# Reading the interface of a minibinder against a LuxR-type domain

The target is an HTH LuxR-type domain-containing protein from Bacteroidota, possibly just one domain of it: MYTGRYWVHLNMHHIPFSAPSVIVFNQRELMILNMIAEGLTNKEIGEKVFSSKRTVDSIRISMLRKSKSRNTAALIACSFRLGILT

The starting design is a 94-residue minibinder: MSKLSKEILKNAKNPEELTLKELYTYVREEEKESEDSSLSKKLKKSLKKVEKIFESAPGDDDDDGDTQKAIRKARKLAVKAFRLLVKFLKKQAQ

The two are predicted to dock like this:
């Protein structure tokens, strides 16, 4: 009869693959997110990160998918709530 | 006086020069540290209103203006909360 050791082993195997509420944005995504939250246009963002409007939109869509946000405003709300923008 | 309080007062003259992120962060961090429950309630309410402005914004996403309008509205509210915080800190410093 194994007490204590069983609980530790079993609990490690039941930890979800991804931690809840953890969203990982790379450095480029974080730069763009901050500019979005300050109200810069896609053109202004593209100029600052040396990319086209289309590339900025693609990165924005990637962030929406990662955060499960329905739109850019929801992405901003989520980012403040989770401390990503702090 | 804490390092956070000193930094907040340093920016007191021109809060419109702060980013929304900076305004939100100052208000949130001071809300966490505040021992005044009335101030804490007001700051927490302001933070929730900022989040709600973004959560209730329409779904037009590409620079069409709805997100921009939400950002402008959120900034006005964040500046108001920051000024309330500055007023409290100045009174406490006397």
């Amino acid at each position: 009869m194994y007490t204590g050791r069983y609980w530790v082993h079993l609990n490690m195997h039941h930890i979800p693959f991804s931690a809840p509420s953890v969203i990982v944005f790379n450095q480029r995504e974080l730069m763009i997110l901050n500019m979005i939250a300050e109200g810069l246009t896609n053109k202004e963002i593209g100029e600052k990160v040396f990319s086209s409007k289309r590339t900025v939109d693609s990165i924005r869509i990637s962030m929406l998918r990662k955060s499960k946000s329905r739109n850019t405003a929801a992405l901003i709300a989520c980012s403040f709530r989770l401390g990503i923008l702090t | 006086m804490s390092k956070l309080s000193k930094e907040i007062l340093k920016n007191a003259k021109n809060p419109e020069e702060l980013t929304l992120k900076e305004l939100y962060t100052y208000v949130r961090e001071e809300e966490k540290e505040s021992e005044d429950s009335s101030l804490s309630k007001k700051l927490k309410k302001s933070l929730k209103k900022v989040e709600k402005i973004f959560e209730s914004a329409p779904g037009d996403d590409d620079d069409d203006g709805d997100t921009q309008k939400a950002i402008r509205k959120a900034r006005k509210l964040a500046v108001k909360a920051f000024r309330l915080l500055v007023k409290f800190l100045k009174k406490q410093a006397q």

The site includes a nonpolar helical patch of the target (Ala37, Ala73, Ile76, Ala77, Phe80), along with polar residues such as Asn34, Thr41, Asn42, Asn71, Thr72 and Arg81. None of these binders has been made or assayed, so every structure and outcome is computed.

Each mutant is built on the template, the best design so far, and replaces it only if predicted to be better. Substitutions are always in the binder.

## 1. Ile71Leu

Ile71, in binder helix 4, rests against the target's Ala37 and Ile76. Adding Ile71Leu should make binding weaker. Leucine meets the same residues, so the contacts do not explain the loss, though its different branching may fit less snugly.

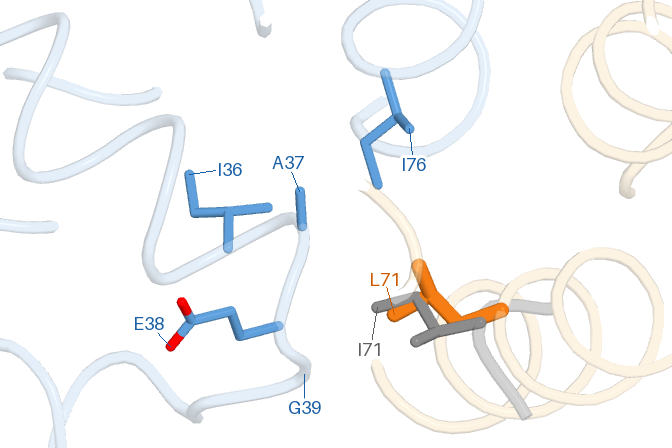
Ile71Leu near target Ala37 and Ile76, with the old side chain gray, the new one orange and target residues blue. Only one of the repeated predictions is pictured each time, with dashes for its possible hydrogen bonds; the text counts only contacts that most of the models share.

## 2. Phe54Trp/Glu55Asn

In binder helix 3, Phe54 covers the target's Ala73, Ile76, Ala77 and Phe80, while Glu55 forms a salt bridge with target Arg81. The prediction for this pair is a large loss, with no reliable placement of the binder. Tryptophan may be too bulky and asparagine gives up the charge, but the effects cannot be separated.

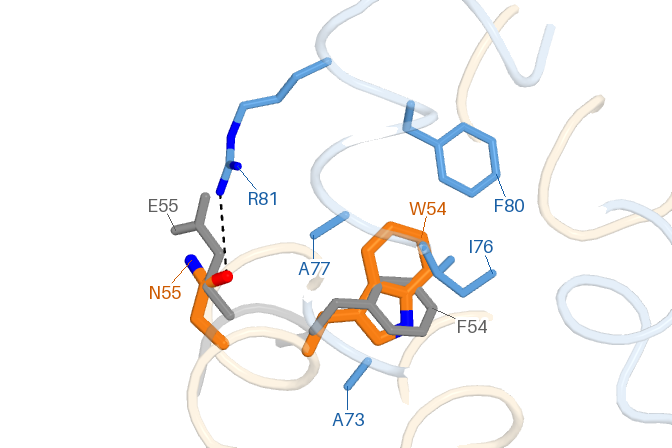
Phe54Trp/Glu55Asn with target Ala73, Ile76, Ala77, Phe80 and Arg81.

## 3. Lys21Met/Asp61Asn

Lys21, in binder helix 2, hydrogen-bonds to the target's Asn34 and Glu38 and touches Leu85 and Thr86. The binder's loop residue Asp61 lies against target Asn71 and Thr72, bonding to the latter's backbone. This mutant is a far weaker predicted binder than the template. The binder shifts: Met21 lies against target Asn34, Ala37, Ser79 and Phe80, and Asn61 has no lasting contact. Lost hydrogen bonds at either position could be responsible.

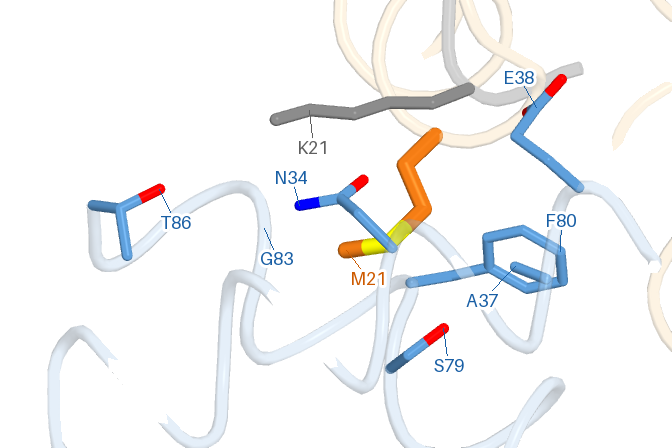
Lys21Met among target Asn34, Ala37, Ser79 and Phe80.

## 4. Phe54Leu/Gln68Lys

Binder Phe54 sits on the nonpolar patch, and Gln68, in helix 4, hydrogen-bonds to the backbone of target Gly39. Together these substitutions should tighten binding, and the mutant becomes the template. Leu54 keeps target Ile76, Ala77 and Phe80 but releases Ala73, while Lys68 touches Gly39 without the bond. Binder Ala57 gains a backbone hydrogen bond to target Asn71. A smaller residue at 54 may let the binder settle better, although neither substitution is isolated.

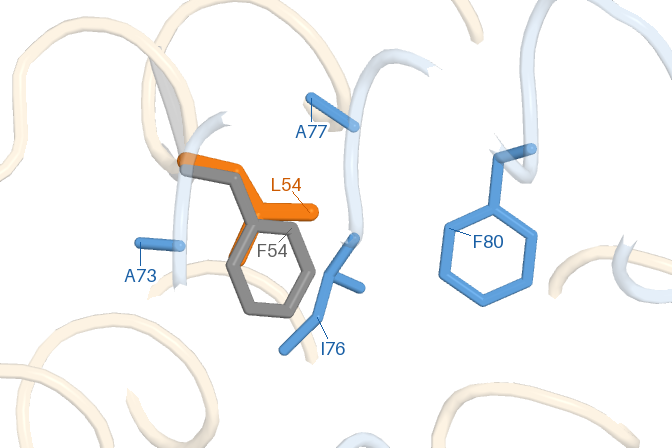
Phe54Leu with target Ala73, Ile76, Ala77 and Phe80.

## 5. Tyr24Leu

Tyr24, in binder helix 2, leans on target Phe80. The modelled result is a large loss of binding. Leu24 still reaches Phe80, but binder Leu20, Lys21 and Leu54 all lose it. Tyrosine may help organize the whole cluster around that ring.

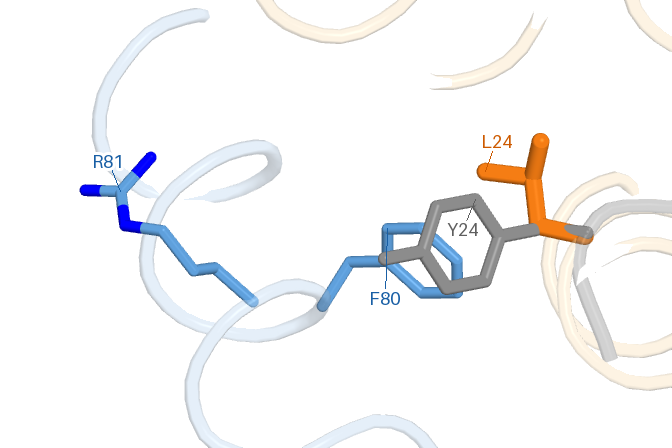
Tyr24Leu beside target Phe80 and Arg81.

## 6. Leu20His/Lys68Asn

Leu20, in binder helix 2, contacts target Phe80, and Lys68 contacts target Gly39. The mutant is expected to bind more weakly than the template. His20 keeps Phe80 and adds hydrogen bonds to target Ala37 and Glu38, while Asn68 only grazes the Gly39 region. Binder Lys21 loses its bond to target Asn34. The new bonds may not repay the cost of placing polar histidine against a nonpolar surface, but Asn68 could also be responsible.

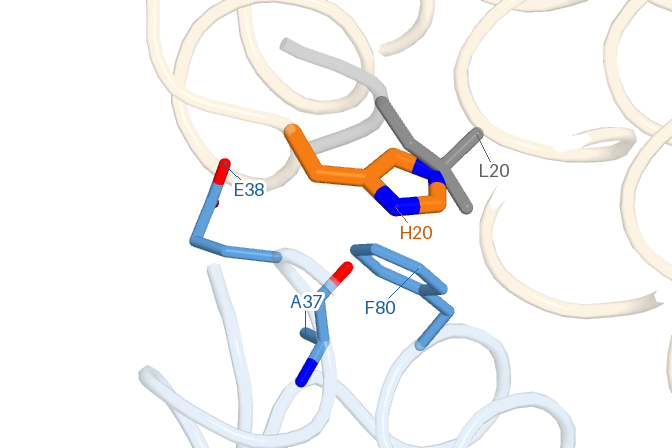
Leu20His with target Ala37, Glu38 and Phe80.

## 7. Tyr24Met/Asp62Trp

Binder Tyr24 contacts target Phe80, and the loop residue Asp62 sits near a like charge, the target's Asp57. Adding this pair should weaken binding. Met24 retains Phe80, while Trp62 lies against target Asn42 and Arg60 and makes a backbone bond with Thr72. Any relief from charge repulsion seems outweighed, perhaps by the loss of tyrosine or the bulk of tryptophan.

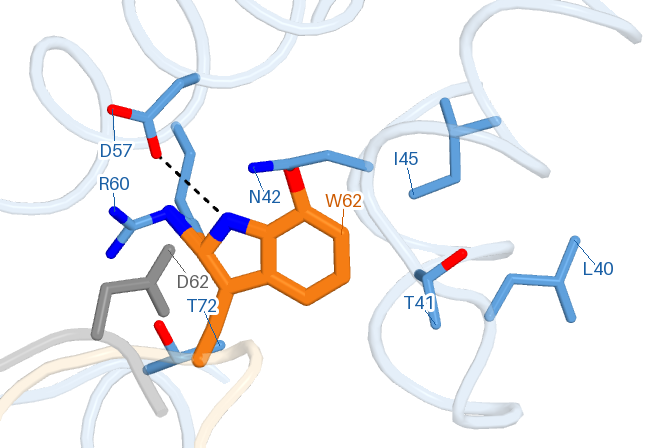
Asp62Trp among target Asn42, Asp57, Arg60 and Thr72.

## 8. Leu20Ile/Asp64Asn

Binder Leu20 touches target Phe80, and Asp64, in helix 4, touches target Thr41. The prediction is essentially no change, so the template stays. Ile20 keeps Phe80 and adds target Ala37 and a backbone bond with Glu38, while Asn64 makes no persistent contact. Either both substitutions are tolerated or their effects cancel.

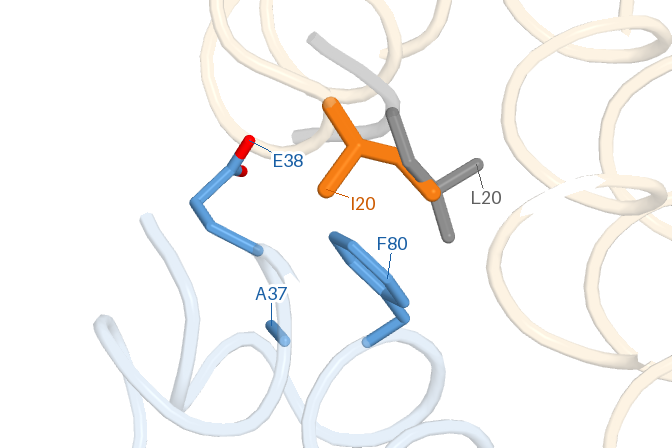
Leu20Ile with target Ala37, Glu38 and Phe80.

## 9. Leu77Ile

Leu77, in binder helix 4, has no regular contact with the target. The mutant is comparable to the template in predicted binding. Ile77 also stays clear, as suits a conservative swap outside the interface.

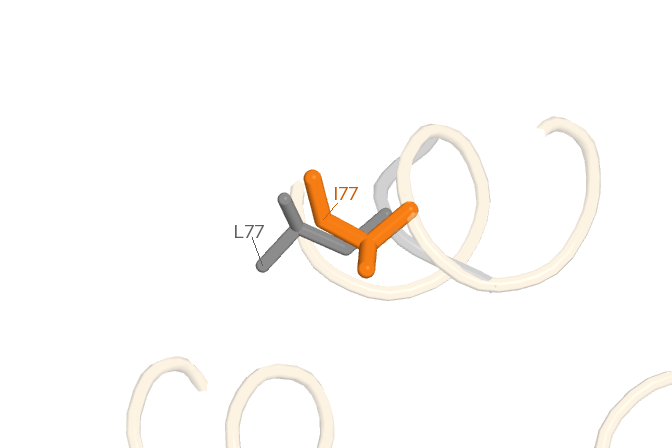
Leu77Ile, with no target residue near enough to draw.

## 10. Glu51Gln/Glu55Lys

Both binder glutamates face target Arg81 from helix 3: Glu51 rests against it, and Glu55 forms a salt bridge while touching target Ala77. These substitutions should make binding weaker. Gln51 now hydrogen-bonds to the Ala77 backbone, and Lys55 brings positive charge close to Arg81. Trading attraction for repulsion is the likely cause, though the two substitutions are not tested apart.

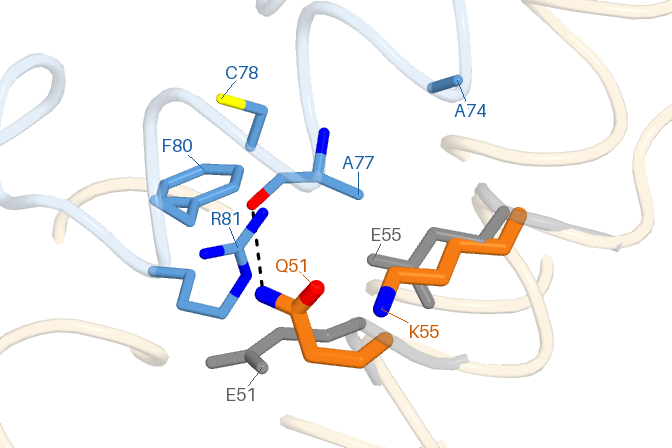
Glu51Gln/Glu55Lys near target Ala77 and Arg81.

## 11. Lys21Ala/Ala57Pro

Binder Lys21 hydrogen-bonds to target Asn34 and touches Phe80. The loop residue Ala57 bonds through its backbone to target Arg70 and Asn71. No real change in binding is predicted. Ala21 loses Asn34 but contacts target Phe80, Leu85 and Thr86, while Pro57 preserves the backbone bonds and adds target Ala73. The lysine's bond appears dispensable, unless proline compensates for it.

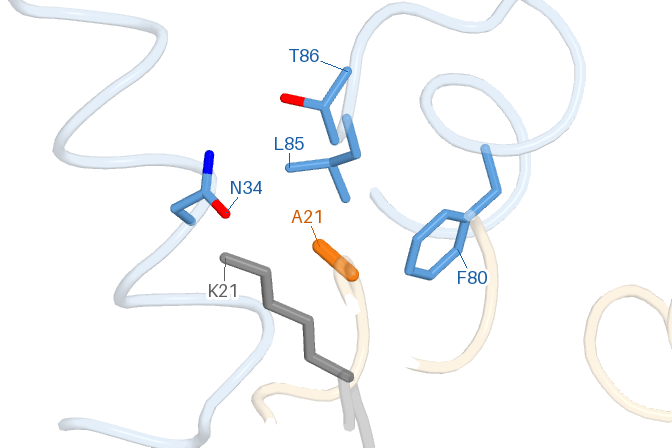
Lys21Ala with target Asn34, Phe80, Leu85 and Thr86.

## 12. Thr67Asp/Lys68Tyr

In binder helix 4, Thr67 rests on target Thr72 and Lys68 on target Gly39. The mutant is expected to bind far more weakly than the template. Asp67 makes new hydrogen bonds to target Thr72 and Ala73, while Tyr68 merely brushes Gly39. Stripping water from a carboxylate may cost more than those bonds return, or tyrosine may fit poorly.

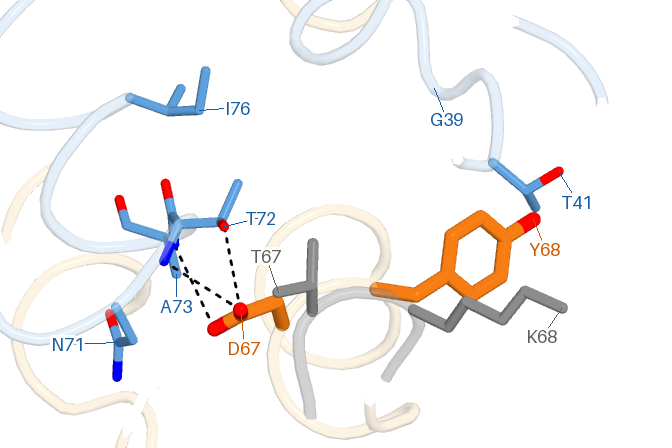
Thr67Asp/Lys68Tyr near target Gly39, Asn71, Thr72 and Ala73.

## 13. Leu20Phe

Binder Leu20 lies against target Phe80. Adding Leu20Phe should leave binding about the same. Phe20 keeps that contact and gains a backbone bond with target Glu38. Taken with the isoleucine mutant, this suggests that position 20 accepts several nonpolar shapes.

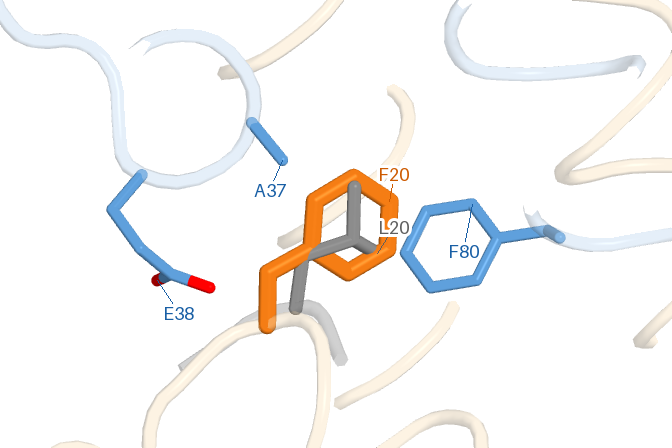
Leu20Phe near target Ala37, Glu38 and Phe80, with the old binder laid onto the new pose.

## 14. Ile71Lys

Binder Ile71 sits against the target's Ala37 and Ile76. The computed outcome is a large loss, and the binder finds no dependable pose. Lysine probably forces a charge into a nonpolar spot that discriminates even against leucine.

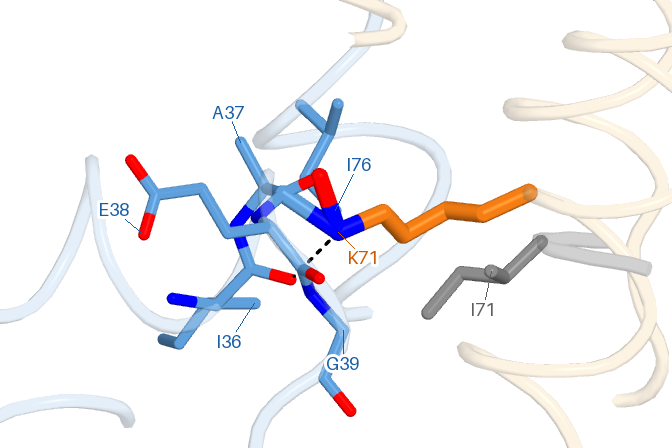
Ile71Lys near target Ile36, Ala37 and Ile76.

## 15. Tyr24Phe

Binder Tyr24 meets target Phe80, and this substitution removes only its hydroxyl. The mutant is a weaker predicted binder than the template. Phe24 still touches Phe80, though binder Lys21 no longer does. The ring seems to matter, since leucine fares much worse. The hydroxyl apparently helps too, but the contacts do not show how.

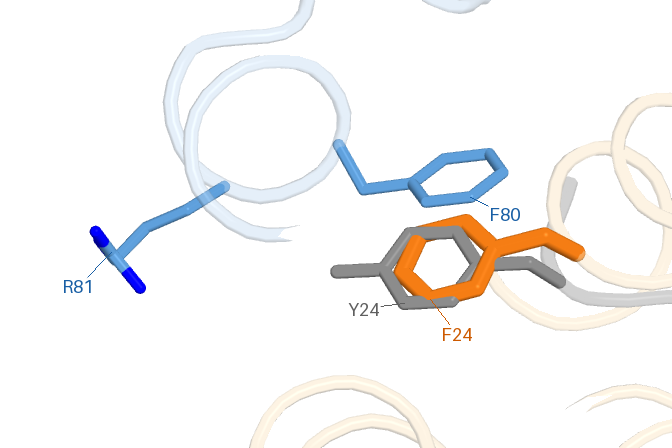
Tyr24Phe beside target Phe80 and Arg81.

## 16. Glu17Lys/Ser38Glu

Neither Glu17, in a binder loop, nor Ser38, in helix 3, keeps contact with the target. Adding the pair should make little difference to binding. The new side chains also stay off the target, which probably explains why their charges are tolerated.

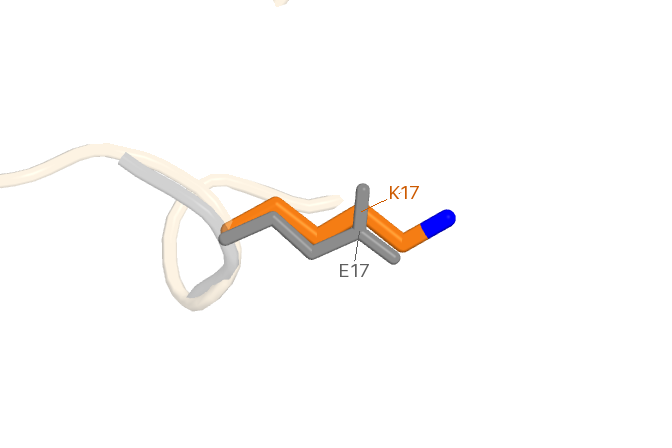
Glu17Lys, with no target residue within drawing range.

## 17. Asp64Glu

Binder Asp64 touches target Thr41. The prediction is a gain in binding, and this mutant becomes the template. Glu64 keeps Thr41 and hydrogen-bonds to target Asn42, including its backbone. Nearby, binder Asp62 now lies against target Asn71 and Thr72 and bonds to the Thr72 backbone. The extra methylene probably gives the carboxylate reach that aspartate and asparagine lack.

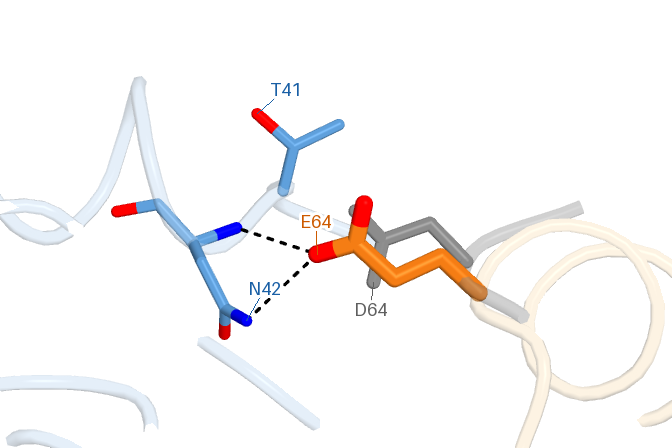
Asp64Glu with target Thr41 and Asn42.

## 18. Leu54Lys

Binder Leu54 contacts the target's Ile76, Ala77 and Phe80. The mutant is expected to bind far more weakly than the template, and no trustworthy pose emerges. As at position 71, burying a charge against the nonpolar patch is the likely problem.

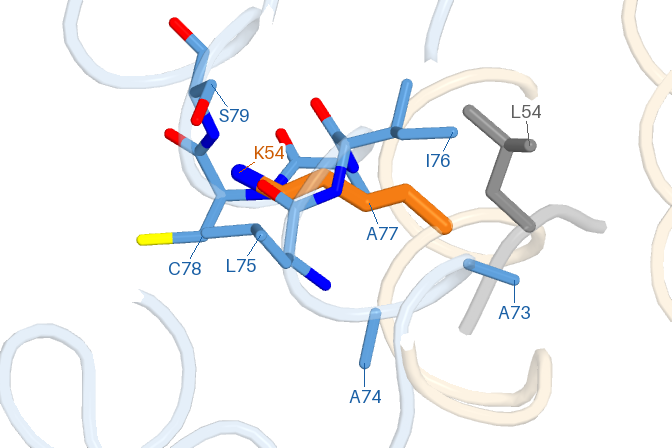
Leu54Lys near target Ala73, Ile76 and Ala77, with the mutant laid onto the earlier design's pose.

## The final design

The best design is mutant 17, which carries Phe54Leu/Asp64Glu/Gln68Lys. It is predicted to bind better than the starting design, with a confidently modelled interface.

Its sequence is: MSKLSKEILKNAKNPEELTLKELYTYVREEEKESEDSSLSKKLKKSLKKVEKILESAPGDDDDEGDTKKAIRKARKLAVKAFRLLVKFLKKQAQ

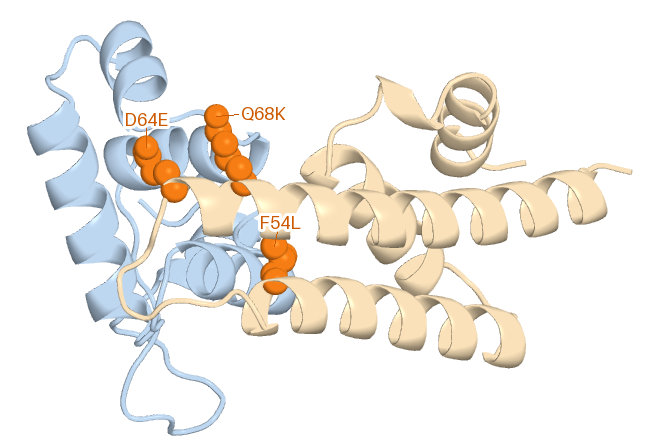
The final complex, with the target pale blue, the binder pale orange and the side chains that differ from the start as orange spheres.

## What this target wants

The predictions favor a well-fitted nonpolar center: binder Leu54 on target Ile76, Ala77 and Phe80, Ile71 on target Ala37 and Ile76, and Tyr24 on target Phe80. Positions 24 and 71 prefer their original residues even to close relatives, whereas position 20 accepts leucine, isoleucine or phenylalanine.

Around that center, they favor polar groups that can reach a partner. The clearest case is binder Glu64 bonding to target Asn42. In the final model, binder Asp62 also pairs with target Arg60 and bonds to Thr72, while the backbone at binder positions 57 and 59 holds target Asn71. Glutamates at 51 and 55 appear to suit the neighborhood of target Arg81, although the final model lacks that salt bridge.

Above all, the predictions argue against lysine at binder positions 54 and 71 and against replacing Tyr24. On the weaker evidence of paired substitutions, they also discourage tryptophan at 54, positive charge facing target Arg81, and aspartate at 67 combined with tyrosine at 68. Additional hydrogen bonds alone do not guarantee a predicted gain.